Nanobody design against a DUF1428 domain-containing protein

The target was a DUF1428 domain-containing protein from Pseudomonadota, and the sequence used may represent only one domain of it. Its site combined helices, strands and loops, offering aromatic and methionine side chains alongside a few charged ones.

Target sequence: MSERTGLLRPCSCTTREEHCHYVDGFLLAVPKDRLDDYKQIAEAAAGLFMEWGATSYMEAVADDVPYGELTSFPRAVMAKDDEVVIFSYITYPSKAVRDAAQKKMMENERMKPMMEDMPFDGKRMIFGGFKAIVER

Starting nanobody (VHH, 118 residues): QVQLQESGGGLVQAGGSLRLSCAGSGRTEDLLEMAWFRQAPGKEREFVSSIMSFLPIKVYRDSVKGRFTIARDNAANAVYLQMNSLKPEDTAVYYCAAGEYQGDFDYWGQGTQVTVSS

Predicted complex (target, then binder):
Amino acid sequence: MSERTGLLRPCSCTTREEHCHYVDGFLLAVPKDRLDDYKQIAEAAAGLFMEWGATSYMEAVADDVPYGELTSFPRAVMAKDDEVVIFSYITYPSKAVRDAAQKKMMENERMKPMMEDMPFDGKRMIFGGFKAIVER
Amino acid sequence: QVQLQESGGGLVQAGGSLRLSCAGSGRTEDLLEMAWFRQAPGKEREFVSSIMSFLPIKVYRDSVKGRFTIARDNAANAVYLQMNSLKPEDTAVYYCAAGEYQGDFDYWGQGTQVTVSS
Repeated sequence: MSERTGLLRPCSCTTREEHCHYVDGFLLAVPKDRLDDYKQIAEAAAGLFMEWGATSYMEAVADDVPYGELTSFPRAVMAKDDEVVIFSYITYPSKAVRDAAQKKMMENERMKPMMEDMPFDGKRMIFGGFKAIVER
Repeated sequence: QVQLQESGGGLVQAGGSLRLSCAGSGRTEDLLEMAWFRQAPGKEREFVSSIMSFLPIKVYRDSVKGRFTIARDNAANAVYLQMNSLKPEDTAVYYCAAGEYQGDFDYWGQGTQVTVSS
């Protein structure tokens, strides 16, 4: 734990390196009346991803998010009036750890029943992997 | 390139079951999403189900939820559609599709006929 040395070491994620986190980002729209179901699934998923080497896991619900005129979080996922936008991310120490965790999730048997009735439209979910370039 | 080959279609009585298979060959490691579509005579091709390659996110058309299950076998480089409680309205040619981007399907199989008799 680098933050526990009494001296912060800011991460310099410029060109080479792999001492910087890798991030999976997600944006999705969840029906407002299914948000508790989503939270239960997310809590179970968080436990597994952390067990498999993720360094952090975050699920955030839109609170002060403008609709905008041209583009916005709700527009990006075609959110309906009865839905709320969720912004999520998972961080990992490297892409290799992230790739292994994804494979374990695909093979995991404990979450299969929960994943059969996901409380959001997977066709409108967007996601991707990102390399950290600045972190503190 | 990617080639997709469907199998498992046939004639079945209403209430019965069929399992469709789609075998992928070629450069399949870049595929993000695999899906099943269907087309009945005189109707537009419609989405049935899809599965992502890296997360166990499955999507179903509302009319098949609870009856159809999509699954992926990474070792066999294949995707399956288990169809239970079949209805005459499920009669169609079923197509396997795949793409490198979410919602974009660049590769298509030739289709397999499913006929559900009443």

All structures and outcomes described here were predicted by computation, and none was measured in an experiment. Residues are numbered sequentially along each chain, not by an antibody scheme.

The starting binder made most of its contacts through CDR2. Its Phe54, Leu55, Pro56 and Ile57 covered a largely nonpolar target surface that included Phe26, Phe49, Met105, Met106, Met125 and Phe127. Binder Lys58 formed a salt bridge with target Glu116, while binder Val59 and framework Phe47 lay against target Lys123. From CDR1, Leu32 reached target Phe127.

Round 1 introduced S50E and F54W, and with them predicted binding held about steady. In CDR2, Trp54 kept the phenylalanine's contacts with target Gln102 and Phe127 and extended to target Phe26, Phe49 and Met106. However, binder Leu55 lost target Phe26, and Glu50, replacing a serine with no lasting contact, only grazed target Lys123. Gains and losses may have cancelled, and the starting design was kept.

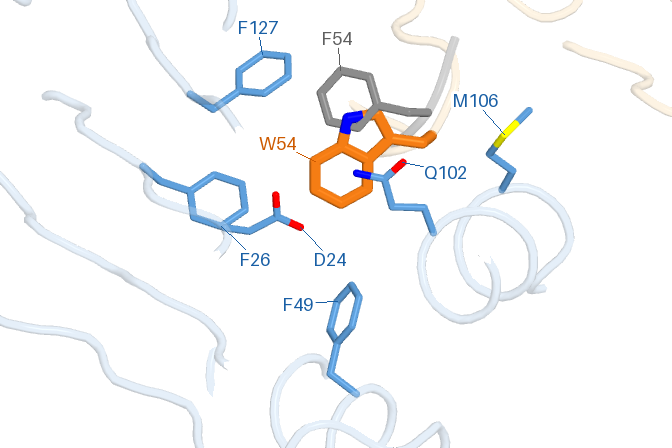
F54W, with the old side chain in gray, the new one in orange, and target residues including Phe26, Phe49 and Met106 in blue. These views use one predicted model apiece and draw its polar contacts as dashes; the text counts only contacts that most of the models share.

In round 2, the L32F, S53G, F54W and G103N mutations boosted predicted affinity for the target. The larger ring of Trp54 again spread over the nonpolar surface, now including target Met105. In CDR3, Asn103 hydrogen-bonded to target Lys123, where glycine had made no stable contact. Binder position 32 still rested on target Phe127, and position 53 still only brushed target Met106. The wider packing and new hydrogen bond plausibly helped, though no mutation was isolated. All four were carried forward.

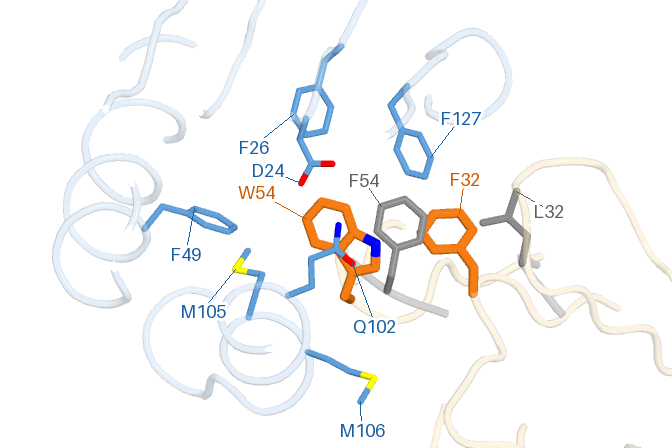
F54W and L32F, with target residues including Phe26, Phe49, Met105 and Phe127.

Round 3's variant, S50E with P56G, was expected to bind better than the best design so far. Binder Glu50 turned the serine's marginal contact with target Lys123 into a salt bridge, while binder Glu33 lost its own bridge to that lysine. Gly56 gave up the proline's packing against target Met105 and Met115, merely skimming the latter. The contacts alone did not explain the gain, though glycine may have let CDR2 settle into a more suitable shape. Both mutations were kept.

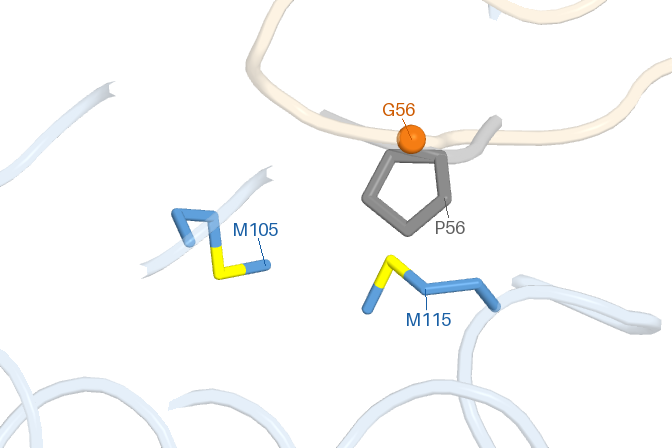
P56G, with target Met105 and Met115.

Next to the best design so far, the M52I and L55I variant of round 4 was predicted to bind better. In CDR2, Ile52 lay against target Gly122 and Phe127 as methionine had, and Ile55 kept target Phe26 and Phe127 but lost Met125. No new contact accounted for the result. The less flexible, beta-branched isoleucines perhaps fitted this surface more economically. Both were carried forward.

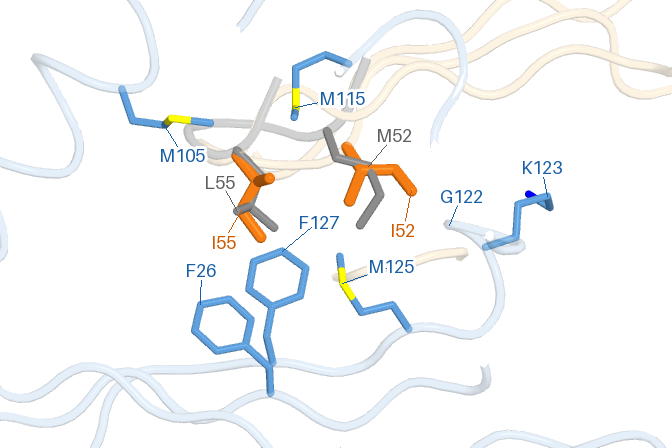
L55I and M52I, with target residues including Phe26, Gly122, Met125 and Phe127.

Once F32L and E50R were introduced in round 5, the modelled binder held the target more loosely. Arg50 replaced the salt bridge to target Lys123 with a glancing contact between like charges, a plausible cost. Leu32 still met target Phe127, which lost contact with binder Trp54 and gained it with binder Gln102. Neither mutation was kept.

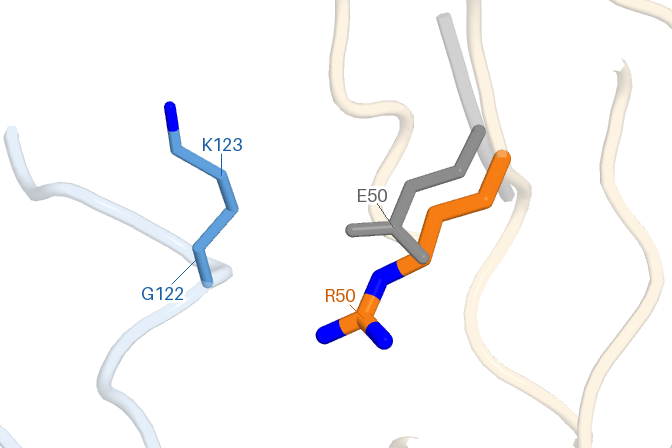
E50R, with target Gly122 and Lys123.

In round 6, E50W and I55S within CDR2 strongly disfavored predicted binding. The variant could not be placed reliably on the target, so its contacts were unknown. Chemically, it lacked both the acid that had paired with target Lys123 and the nonpolar side chain that had covered target Phe26 and Phe127. Either loss could have mattered, and the round 4 design stood.

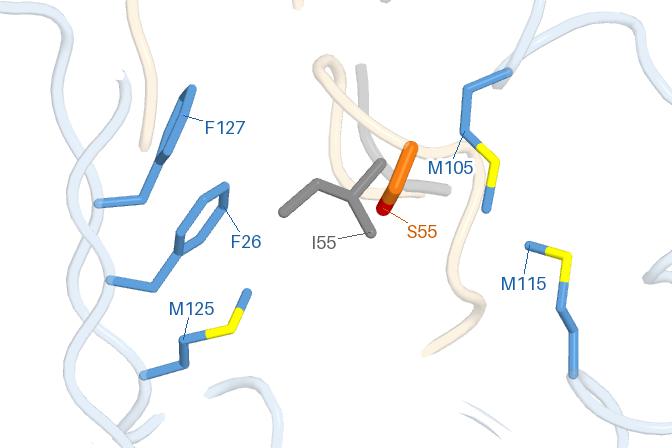
I55S, with target residues including Phe26, Met125 and Phe127.

With F32M, G53S and E100K in round 7, predicted binding improved. Binder Met32 lay against target Met106, whereas the phenylalanine had used Phe127. The restored Ser53 made fuller contact with target Phe127 than glycine had, while binder Trp54 left that ring. In CDR3, Gln102 gained a hydrogen bond to the backbone of target Gly122, but position 100 had no persistent contact with either charge. The gain may have come from this redistribution of contacts, and all three mutations were adopted.

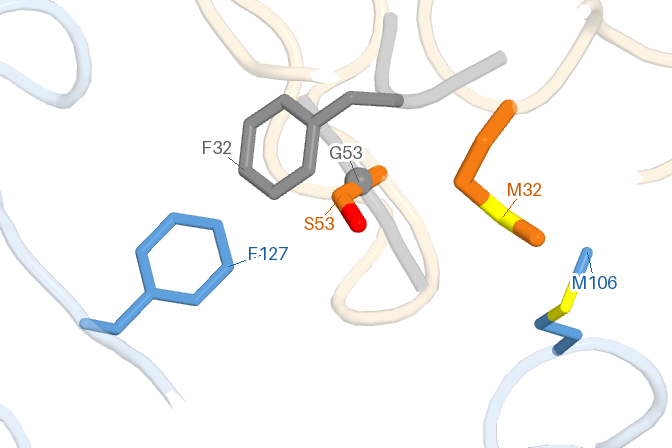
F32M and G53S, with target Met106 and Phe127.

In round 8, the I52R and W54F mutations severely compromised computed affinity. Arg52 stayed on target Phe127 and hydrogen-bonded to the target backbone at Gly122 and Met125. Phe54 picked up target Asp24 and Phe127 but surrendered Phe49, Met105 and Met106. Binder Met32 also shifted from target Met106 to Phe127, which binder Ser53 and Ile55 no longer covered. The new hydrogen bonds apparently could not offset the disturbed packing or the cost of placing a charge there. The variant was dropped.

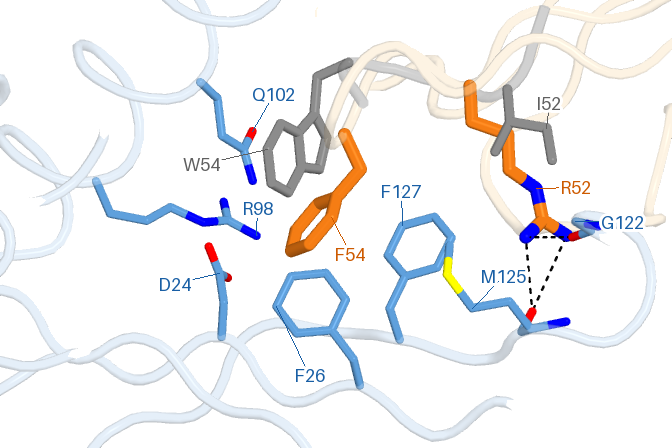
W54F and I52R, with target residues including Phe26, Gly122, Met125 and Phe127.

The G56A and I57M variant of round 9 was expected to bind far worse than the best design so far. Ala56, like glycine, only grazed target Met115. Met57 kept the isoleucine's contacts with target Met118 and Phe120 but exchanged Met125 for Gly122. Nearby packing shifted too, with binder Ile55 losing target Phe26 and binder Met32 leaving target Met106. This suggested that even modest changes could unsettle the loop, and neither was kept.

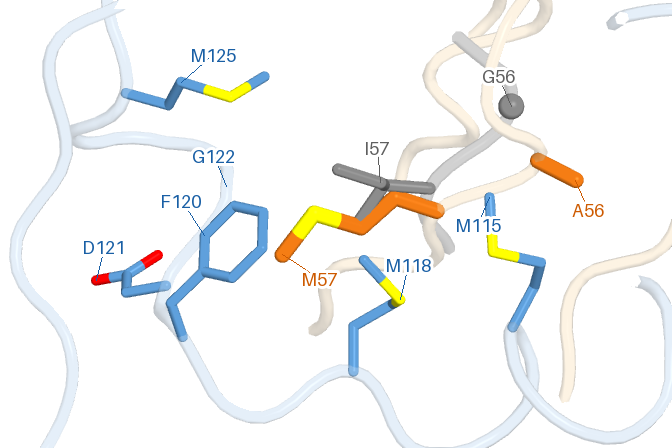
I57M and G56A, with target residues including Met115, Met118, Phe120 and Met125.

Round 10 combined S53A, I57V, V59I and N103L, and against the best design so far its predicted binding was much worse. Leu103 could not reproduce the asparagine's hydrogen bonds to the backbone and side chain of target Lys123. The shorter Val57 lost target Met125, and binder Lys58 lost its backbone hydrogen bond to target Met115. Ala53 and Ile59 kept their predecessors' partners. Lost polar contacts were a likely contributor, but the four mutations could not be separated, and all were set aside.

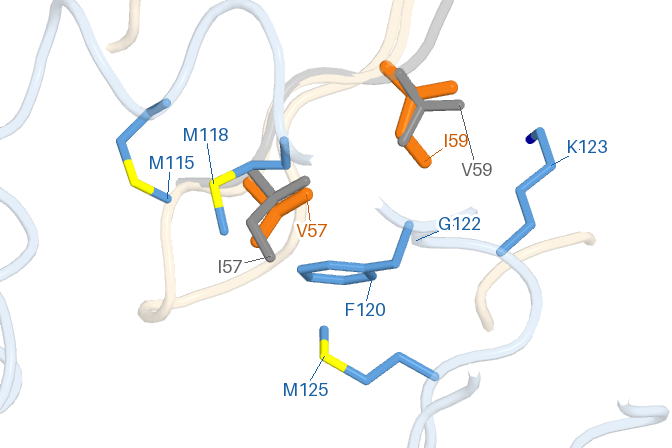
I57V and V59I, with target residues including Met118, Phe120, Lys123 and Met125.

Once S53W, V59A and N103Q were made in round 11, the binder was predicted to hold the target much more loosely. Bulky Trp53 met target Met106 instead of Phe127, small Ala59 lost target Gly122, and Gln103 kept only the backbone hydrogen bond to target Lys123. Binder Glu50 also lost its salt bridge, and binder Ile52 left target Gly122. The interface seemed to have loosened around that stretch of the target, and the variant was dropped.

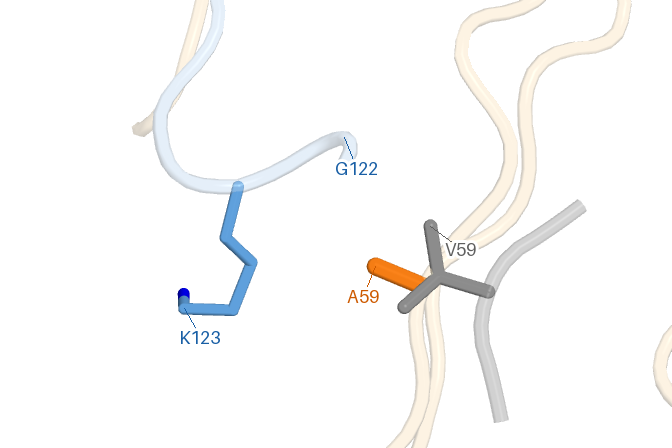
V59A, with target Gly122 and Lys123.

In round 12, V59M in CDR2 and N103I in CDR3 strongly disfavored modelled binding. Met59 kept target Lys123 but lost Gly122, and nonpolar Ile103 forfeited the hydrogen bonds to that lysine without finding another partner. As in rounds 10 and 11, binder positions 59 and 103 changed together, so their shares of the loss remained unresolved. Neither mutation was kept.

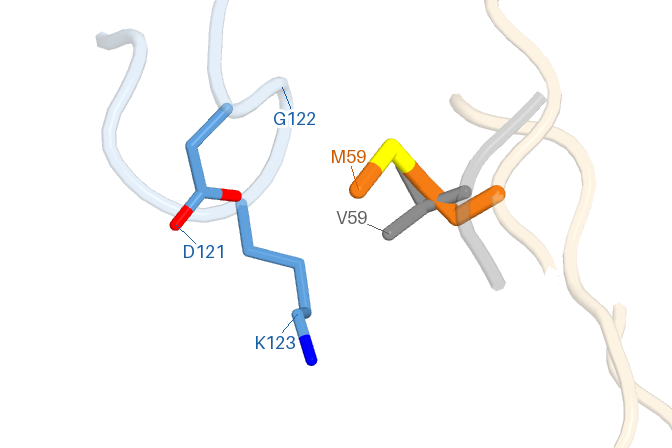
V59M, with target Asp121, Gly122 and Lys123.

With W54M and G56V in round 13, predicted binding weakened sharply. No dependable bound structure emerged to explain why. Methionine lacked the broad ring that had spanned target Phe26, Phe49, Gln102, Met105 and Met106, and valine may have strained the loop near target Met115. The round 7 design stood.

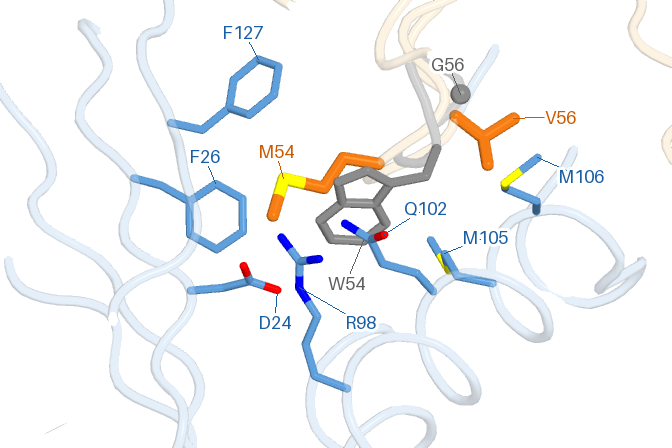
W54M and G56V, with target residues including Phe26, Gln102, Met105 and Met106.

In round 14, the W54F and G56P mutations, both returns to starting residues, greatly reduced computed affinity. Phe54 again traded target Phe49, Met105 and Met106 for Asp24 and Phe127. Pro56 took up those methionines, but binder Met32, Ser53 and Ile55 lost the same contacts as in round 8. The recurrence suggested that the smaller ring reorganized its neighbors, although proline may have added its own cost. Both mutations were discarded.

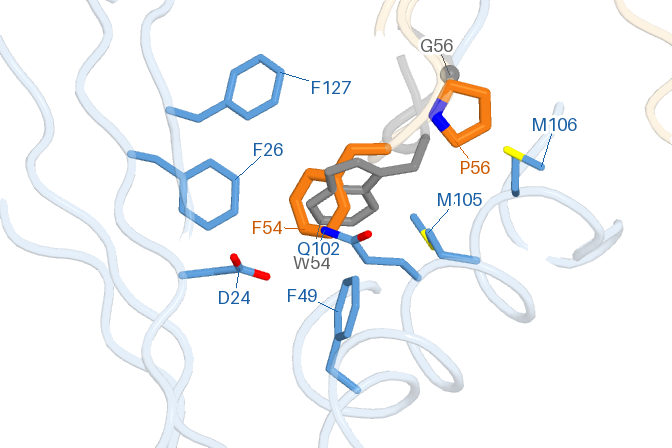
W54F and G56P, with target residues including Phe26, Phe49, Met105 and Met106.

Round 15's variant, carrying W54H, I55T, G56S and K58S, was expected to bind far worse. Its position on the target was too uncertain for contacts to be assigned. The mutations put polar groups where CDR2 had faced the target's phenylalanines and methionines, and removed the charge that had paired with target Glu116. Any of these changes could have contributed, and none was kept.

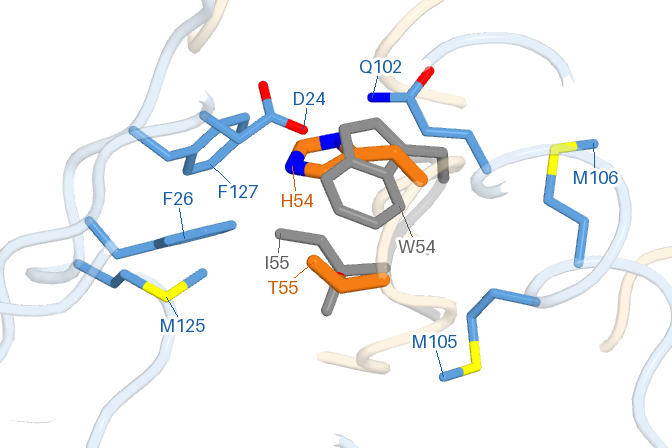
W54H and I55T, with target residues including Phe26, Met105, Met106 and Phe127.

The best design overall came from round 7 and differed from the start by L32M, S50E, M52I, F54W, L55I, P56G, E100K and G103N. It was predicted to bind far better than the starting nanobody, with moderate confidence in the modelled interface.

Final sequence: QVQLQESGGGLVQAGGSLRLSCAGSGRTEDLMEMAWFRQAPGKEREFVSEIISWIGIKVYRDSVKGRFTIARDNAANAVYLQMNSLKPEDTAVYYCAAGKYQNDFDYWGQGTQVTVSS

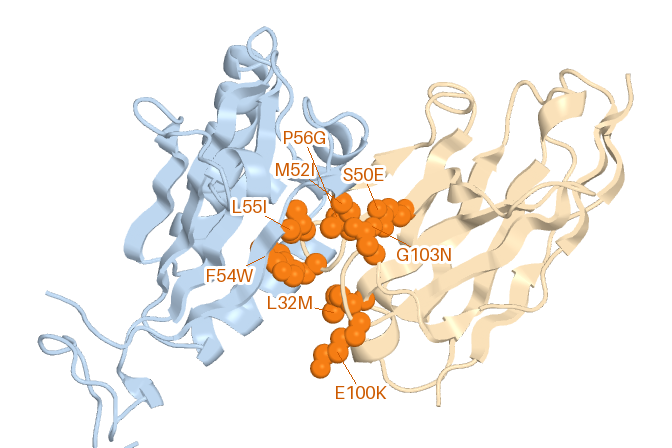
The whole final complex, with the target in pale blue, the binder in pale orange and side chains that differ from the start as orange spheres.

Because every round changed several residues, preferences at single positions remained inferences. The predictions favored a nonpolar CDR2 core. Binder Trp54 covered target Phe26, Phe49, Met105 and Met106, binder Ile52 and Ile55 met target Phe127, and binder Ile57 lay against target Met118, Phe120 and Met125. Glycine at binder position 56 and methionine at 32 accompanied this arrangement.

Around that core, the predictions favored matched polar partners. Target Lys123 took a salt bridge from binder Glu50, hydrogen bonds from Asn103 and packing from Phe47 and Val59, while target Glu116 engaged binder Lys58 and Tyr60. The binder changes to avoid, at least in the combinations tried, were arginine or tryptophan at 50, arginine at 52, a bulky residue at 53, smaller side chains at 54, polar ones at 55, and replacements of Gly56, Ile57, Lys58, Val59 or Asn103.